# Tuning a minibinder against a DUF4259 domain-containing protein

The starting design was a 67-residue helical minibinder lying along the hydrophobic N-terminal helix of its target, a DUF4259 domain-containing protein from Oxalobacteraceae.

Target: MRKPIILLALLFFSKLTWAGAWGANAFENDDALDWLSVCTKVQGSDAVSDALNAVLKSEFVEVDVGAAGIAAAEIVAAKRGQPSSELPEDARTCIARLHKVESLAARARTVVQKVMNPKTSELAAEWANNGSKAWQASLADLAKRLAR

Starting binder: SKFMKFLKNPKVQRLMALMEDFRRGKVSYKEFKKRFMAIAEELEPDVEEDPENLEHLAAIMEDFLNQ

Structure prediction before any mutation:
């Protein structure tokens, strides 16, 4: 027994999430949450370093790689005592297991800058087409927190 | 108009305010979806009373998607 208003609402939400994203903050997309799931389940701290390095190795950063890199950079900022107010609850596990945060901060800042640049990042190019002000502000704030 | 009357419904006003909060980044997607679905359920009697209210709601949703 399906209510027509509930069906309409479900259709609305299927259209709302373009490319698996529903907001401008680092974890408001499927790619970031998929990466976070890996980070919370994998023992050791390599998930964060791997996500950052994948961005740095990319000649042109694909959306999934860029989203995971930004999520990893948020974990680094949080471990350094500079968490976003928008962190998902699952991030706590990943933060607690991160050990070498100081060596990652400068790398994470470079990752953020690369992902923000539409010449090097598919994610930046897509946001430029869809209204990027909130997204750019979120990444600028992240870069600032990484420099503290 | 009937559409303007629907817009004045307090439940619809809460829905539109929630949609604006989500667009501005004040509420997470998970929380937005949870509260949106709850208000939609509150609107079921209004849709049963006048099926045109479903079309009015669809128009509000479509306008949001096109902004």
């Amino acid at each position: 027994m399906r209510k027509p208003i509930i069906l309409l609402a479900l259709l609305f939400f299927s259209k709302l999430t373009w490319a698996g994203a529903w907001g401008a903050n680092a974890f408001e997309n499927d790619d970031a949450l998929d990466w976070l799931s890996v980070c919370t389940k994998v023992q050791g701290s390599d998930a964060v370093s791997d996500a950052l390095n994948a961005v740095l190795k990319s000649e042109f950063v694909e959306v999934d790689v860029g989203a995971a890199g930004i999520a990893a950079a948020e974990i680094v900022a949080a471990k350094r005592g500079q968490p976003s107010s928008e962190l998902p609850e699952d991030a706590r596990t990943c933060i607690a297991r991160l050990h070498k945060v100081e060596s990652l901060a400068a790398r994470a800042r470079t990752v953020v800058q690369k992902v923000m640049n539409p010449k090097t990042s598919e994610l930046a190019a897509e946001w430029a087409n869809n209204g990027s002000k909130a997204w750019q502000a979120s990444l600028a704030d992240l870069a600032k927190r990484l420099a503290r | 108009s009937k559409f303007m009357k629907f817009l004045k419904n307090p439940k619809v006003q809460r829905l539109m305010a929630l949609m604006e909060d989500f667009r501005r980044g004040k509420v997470s997607y998970k929380e937005f979806k949870k509260r949106f679905m709850a208000i939609a359920e509150e609107l079921e009697p209004d849709v049963e009373e006048d099926p045109e209210n479903l079309e009015h709601l669809a128009a509000i949703m479509e306008d949001f998607l096109n902004q």

Binder helices 2, 3 and 4 cradled the target from Lys3 to Thr17, with binder Phe22 and Tyr29 also reaching target Trp22. All structures and effects on binding here were computed, and none was measured. Each trial changed the best binder so far, called the parent sequence.

## Trial 1: position 47

Computationally, the binder with proline in place of Val47 bound comparably to the parent sequence. This helix 3 valine had only grazed target Ile5, and proline made no steady contact. Binder Leu43 picked up Ile5, while binder Glu44 gained hydrogen bonds to the target backbone at Ile5 and Ile6, perhaps offsetting a small loss. Valine stayed.

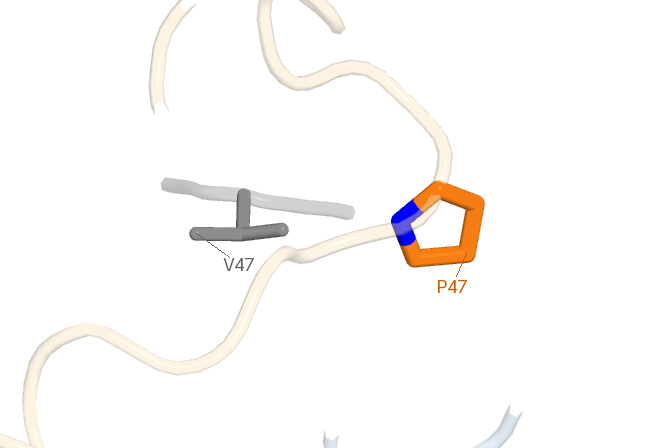
Proline in place of Val47, with no target residue near enough to draw; close-ups show old side chains gray, new ones orange and target residues blue. Here and below, any dashes link polar atoms that lie close in one sampled model; the description keeps to bonds found in a majority of the models.

## Trial 2: positions 36 and 44

Helix 3 received tyrosine in place of Phe36 and arginine in place of Glu44, and predicted binding was impaired. The variant could not be placed reliably on the target. Phe36 had packed against target Ala9, Phe12 and Phe13, and Glu44 against target Lys3 and Ile5. A buried hydroxyl or a positive charge beside Lys3 could each be costly, but the trial could not separate them. Both were dropped.

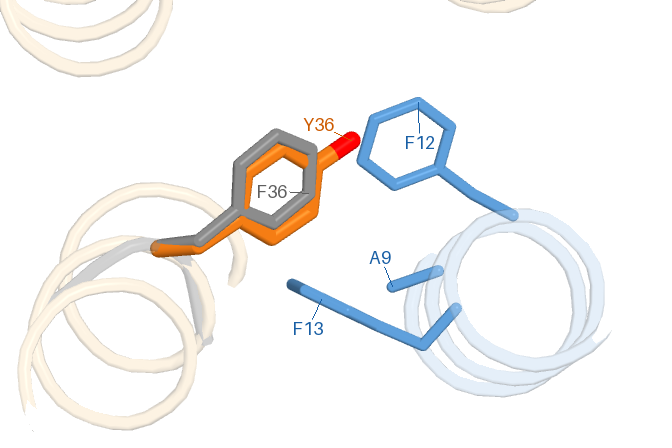
Tyrosine in place of Phe36, overlaid on the earlier pose with target Ala9, Phe12 and Phe13.

## Trial 3: position 25

With isoleucine in place of Gly25, modelled engagement with the target likely intensified. The glycine, in the loop between helices 2 and 3, had made no steady contact. Isoleucine packed against target Leu33 and Pro88, apparently extending the interface to an unused hydrophobic patch, and binder Glu41 also met target Ile6. This became the parent sequence.

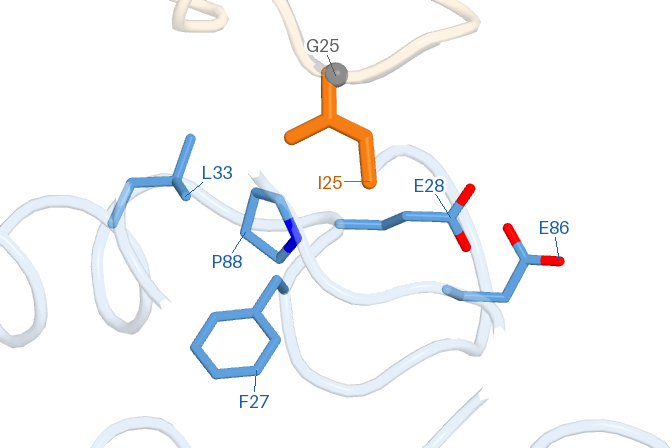
Isoleucine in place of Gly25, with target Phe27, Glu28, Leu33, Glu86 and Pro88.

## Trial 4: position 22

Predicted binding with tryptophan in place of Phe22 trailed that of the parent sequence. Both rings packed from helix 2 against target Leu16 and Trp22. Nearby, binder Ile25 lost target Leu33, and binder Lys30 traded its backbone hydrogen bond to target Asp30 for a salt bridge with Asp34. The larger ring may have nudged its neighbors out of position. Phenylalanine was retained.

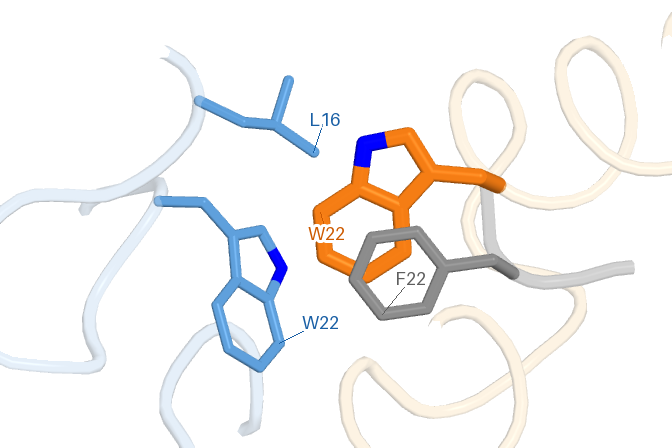
Tryptophan in place of binder Phe22, with target Leu16 and Trp22.

## Trial 5: position 30

Computationally, the binder with arginine in place of Lys30 bound far better than the parent sequence. The lysine, early in helix 3, had offered only a backbone hydrogen bond to target Asp30. Arginine kept it, packed against that residue and formed salt bridges with target Asp30 and Asp34. Since the charge was unchanged, the gain probably came from the broad guanidinium group spanning neighboring carboxylates. Arg30 was carried forward.

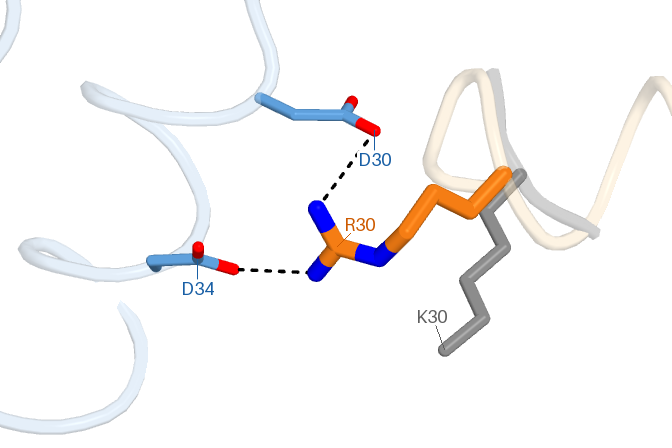
Arginine in place of binder Lys30, with target Asp30 and Asp34.

## Trial 6: position 29

Putting leucine in place of Tyr29 impaired predicted binding. From helix 3, tyrosine had packed against target Phe13, Thr17 and Trp22, with a backbone hydrogen bond to target Asp30. Leucine kept all but Phe13, and binder Met37 lost target Ala9. Hydrophobicity without the ring's reach seemed insufficient, and tyrosine stayed.

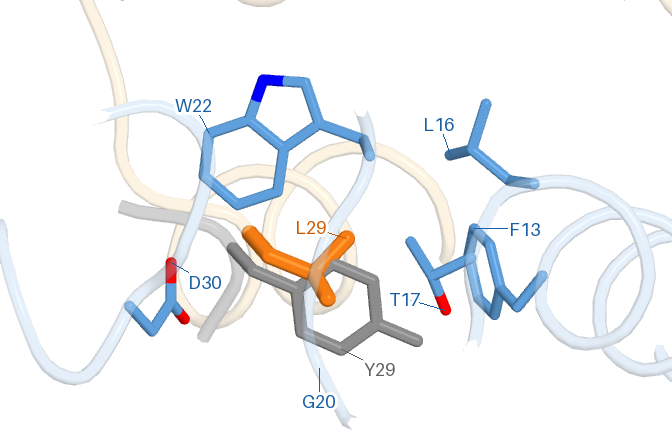
Leucine in place of Tyr29, with target Phe13, Leu16, Thr17, Trp22 and Asp30.

## Trial 7: position 29

With arginine in place of Tyr29, modelled engagement likely faded sharply. The binder shifted, and arginine left the tyrosine's site for salt bridges with target Asp31 and Asp64. Binder Phe22 lost target Trp22, while binder Ile25 exchanged target Leu33 and Pro88 for Trp35 and Ala68. The new ion pairs apparently could not replace the original packing, and the change was dropped.

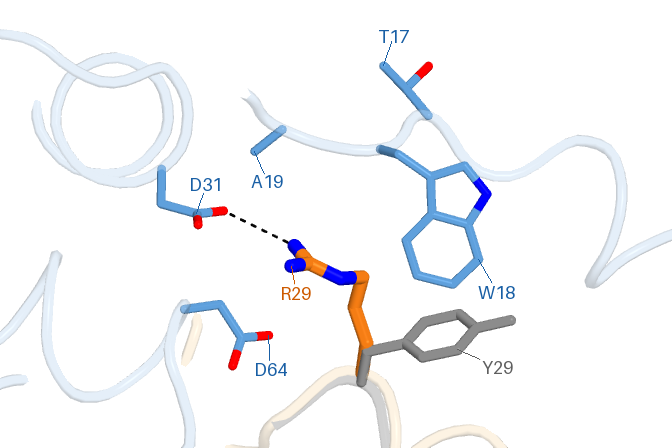
Arginine in place of Tyr29, with the old binder overlaid on the new pose beside target Thr17, Trp18, Ala19, Asp31 and Asp64.

## Trial 8: position 25

Predicted binding with glycine in place of Ile25 trailed far behind that of the parent sequence. In that parent, isoleucine had touched target Phe27, Glu28, Leu33 and Pro88, whereas glycine held none steadily. This reversal suggested that the loop's hydrophobic anchor still mattered with binder Arg30 present. Ile25 remained.

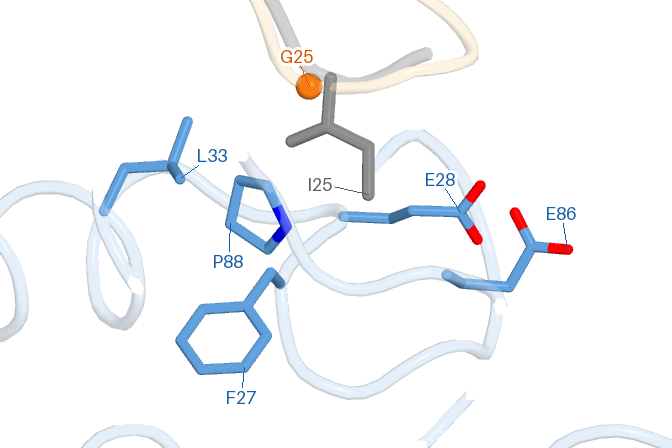
Glycine in place of Ile25, with target Phe27, Glu28, Leu33, Glu86 and Pro88.

## Trial 9: position 64

Computationally, the binder with isoleucine in place of Phe64 bound much less favorably than the parent sequence. The helix 4 ring had covered target Phe12 and Leu16, but isoleucine reached only Phe12. Binder Met19 also lost target Phe12, and binder Met61 lost target Ala9, so the smaller side chain may have loosened the surrounding packing. Phe64 was kept.

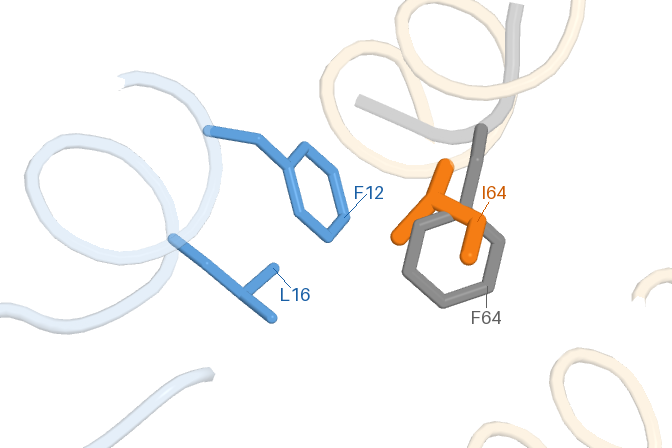
Isoleucine in place of Phe64, with target Phe12 and Leu16.

## Trial 10: position 32

Putting asparagine in place of Phe32 severely impaired predicted binding, and no trustworthy pose emerged. The helix 3 phenylalanine had nestled among target Phe12, Phe13 and Leu16. A small polar amide would presumably leave a gap there and find few hydrogen-bonding partners. The change was discarded.

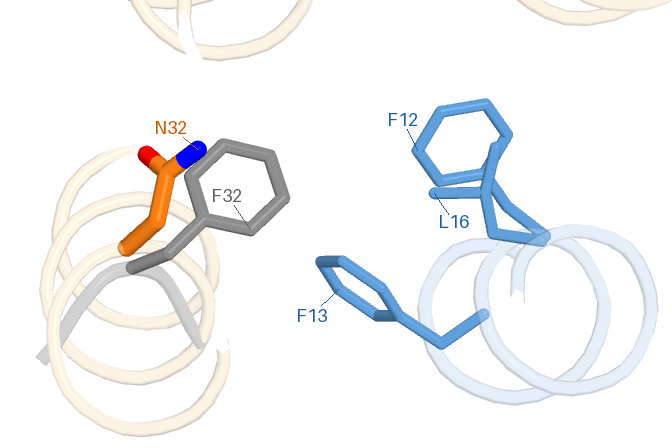
Asparagine in place of Phe32, with target Phe12, Phe13 and Leu16.

## Trial 11: position 65

With asparagine in place of Leu65, modelled engagement likely remained steady. Leucine had touched target Phe12, Lys15 and Leu16. Asparagine kept only Phe12, and binder Phe22 lost target Leu16. Those losses did not explain the neutral result, although a site near the end of helix 4 may be exposed enough to accept an amide. The parent sequence stood.

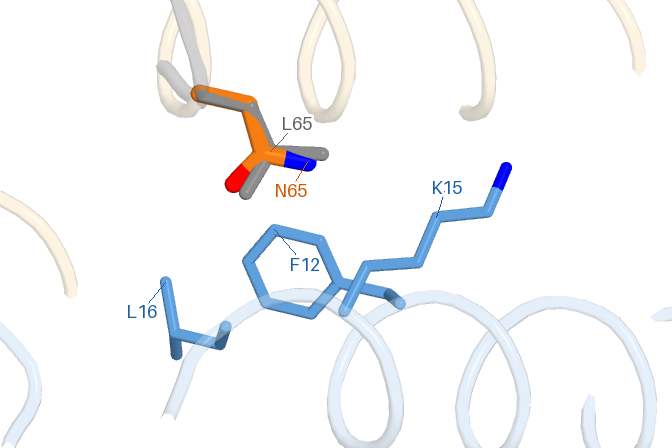
Asparagine in place of Leu65, with target Phe12, Lys15 and Leu16.

## Trial 12: positions 30 and 44

Predicted binding with valine in place of Arg30 and lysine in place of Glu44 fell far short of the parent sequence's. The model found no dependable arrangement. Valine could not reproduce the salt bridges to target Asp30 and Asp34, and lysine put a positive charge where glutamate had touched target Lys3. Either or both could have been responsible, and neither was kept.

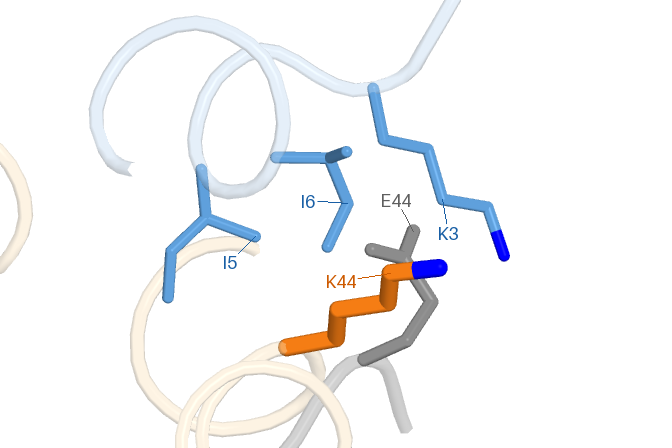
Lysine in place of Glu44, with target Lys3, Ile5 and Ile6.

## Trial 13: position 29

Computationally, the binder with glutamate in place of Tyr29 bound far worse than the parent sequence. The backbone hydrogen bond to target Asp30 survived, but packing against target Phe13, Thr17 and Trp22 vanished, and the new carboxylate lay close to Asp30's like charge. Binder Phe22, Ile25 and Phe32 also lost contacts. Repulsion probably compounded the loss of the ring, so tyrosine stayed.

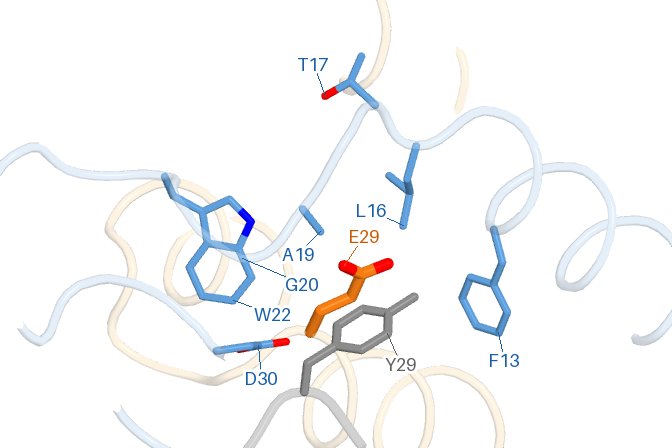
Glutamate in place of Tyr29, with target Phe13, Leu16, Thr17, Trp22 and Asp30.

## Trial 14: positions 28 and 57

The binder received histidine in place of Ser28 and valine in place of Leu57, and predicted binding was enhanced. The loop serine had only brushed target Asp30 and Leu33, while histidine packed against both and hydrogen-bonded to target Asp34. In helix 4, valine kept target Ile5 but gave up Leu8. Binder Glu44 also gained contact with target Pro4 and a hydrogen bond to the Ile5 backbone. Histidine's contacts offered a plausible explanation, but neither change was tested alone. Both entered the parent sequence.

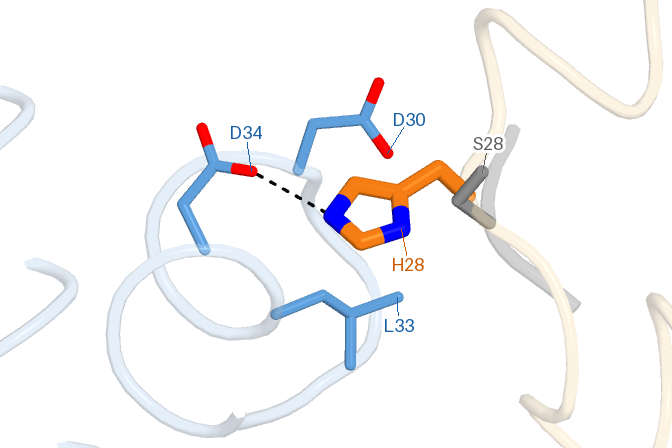
Histidine in place of Ser28, with target Asp30, Leu33 and Asp34.

## Trial 15: positions 28 and 40

With glutamate in place of His28 and phenylalanine in place of Ala40, modelled engagement likely faded greatly, and the pose became uncertain. Glutamate brought negative charge to a site beside target Asp30 and Asp34. Phenylalanine added bulk in helix 3, where alanine had lightly touched target Ile5, Ile6 and Ala9. Repulsion and crowding were both plausible, and the pair was dropped.

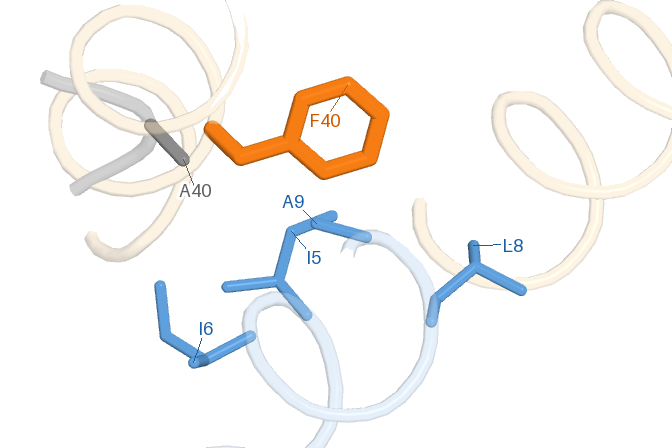
Phenylalanine in place of Ala40, with target Ile5, Ile6, Leu8 and Ala9.

## Trial 16: position 30

Predicted binding with tyrosine in place of Arg30 lagged far behind that of the parent sequence. Tyrosine made no steady contact, forfeiting the salt bridges to target Asp30 and Asp34. The backbone hydrogen bonds from binder positions 29 and 30 to target Asp30 also disappeared. A large neutral ring apparently could not substitute for guanidinium, and arginine remained.

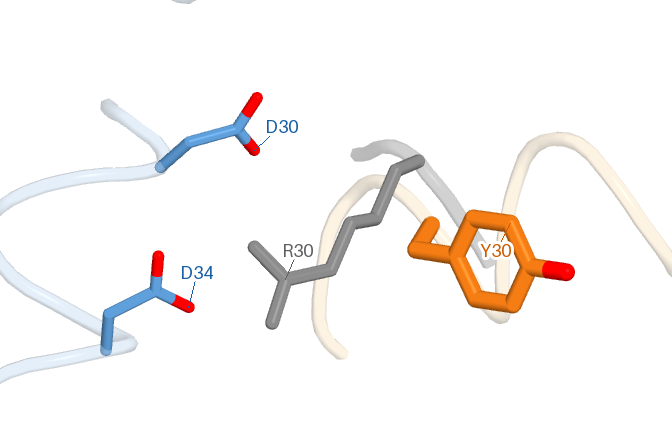
Tyrosine in place of binder Arg30, with target Asp30 and Asp34.

## Trial 17: positions 29 and 36

Computationally, the binder with valine in place of Tyr29 and leucine in place of Phe36 bound much worse than the parent sequence. No convincing pose was found. Both helix 3 rings had touched target Phe13, with Tyr29 extending toward target Trp22 and Phe36 toward target Ala9 and Phe12. Shrinking both probably left the site underfilled, though their separate costs were unknown. Neither change was kept.

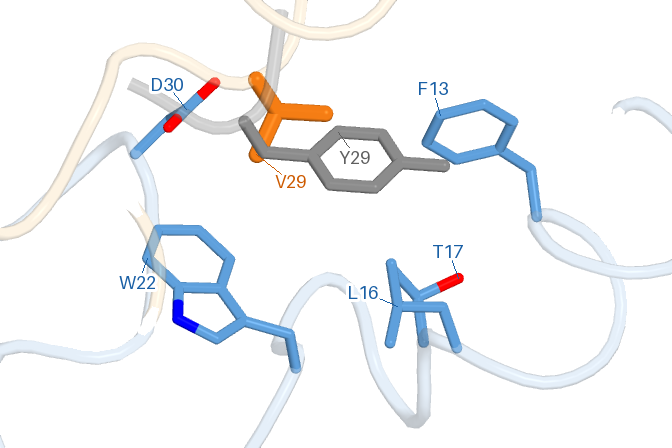
Valine in place of Tyr29, overlaid on the earlier pose with target Phe13, Leu16, Thr17, Trp22 and Asp30.

## Trial 18: positions 44 and 64

Putting asparagine in place of Glu44 and arginine in place of Phe64 impaired predicted binding. Asparagine still touched target Lys3 and Ile5, but lost Pro4 and the hydrogen bonds to the Ile5 and Ile6 backbone. Arginine made no steady contact where the ring had met target Phe12. Either loss could have mattered, and the contacts did not explain why the penalty was milder than in trial 9. Both changes were dropped.

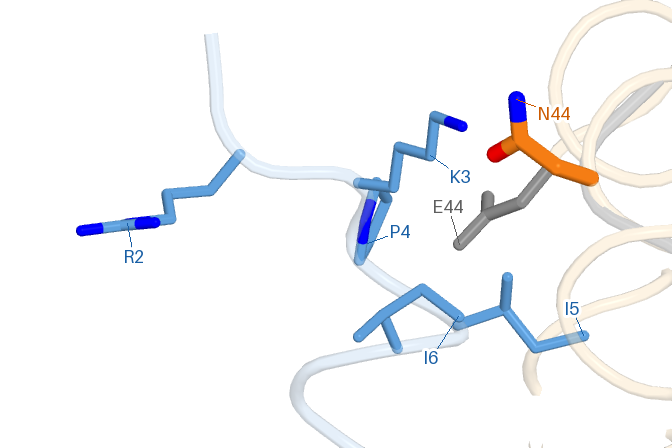
Asparagine in place of Glu44, with target Arg2, Lys3, Pro4, Ile5 and Ile6.

## What this target wants from a binder

The best design came from trial 14 and carried Ile25, His28, Arg30 and Val57. Its interface was confidently modelled, and its predicted binding far exceeded that of the start.

Final binder: SKFMKFLKNPKVQRLMALMEDFRRIKVHYREFKKRFMAIAEELEPDVEEDPENLEHVAAIMEDFLNQ

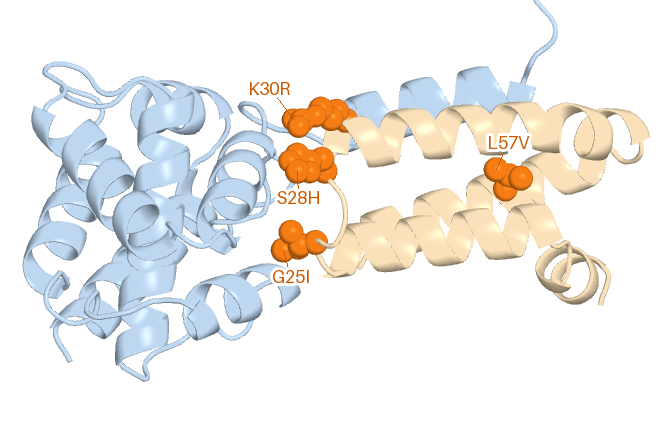
The final complex, with the target pale blue, the binder pale orange and side chains that differ from the start as orange spheres.

Around target Phe12, Phe13, Leu16 and Trp22, the predictions favored aromatic binder residues: tyrosine at 29 and phenylalanine at 22, 32 and 64. Phe36 belonged to this cluster but was never changed alone. Binder Met19, Met37, Leu54, Ala58 and Met61 added hydrophobic packing that went untested, while positions 47 and 65 each tolerated a substitution.

Beyond that helix, the predictions favored a hydrophobic isoleucine at binder position 25, against target Phe27, Leu33 and Pro88, and arginine at 30, facing target Asp30 and Asp34. Paired changes gave weaker support to histidine at 28, beside those same aspartates, and glutamate at 44, where the target helix begins near Lys3.

The predictions argued against replacing the rings at 29, 32 and 64 with smaller or polar side chains, enlarging the one at 22, or putting either charge at 29. With less certainty, they also disfavored an acid at 28, bulk at 40 and a positive charge at 44.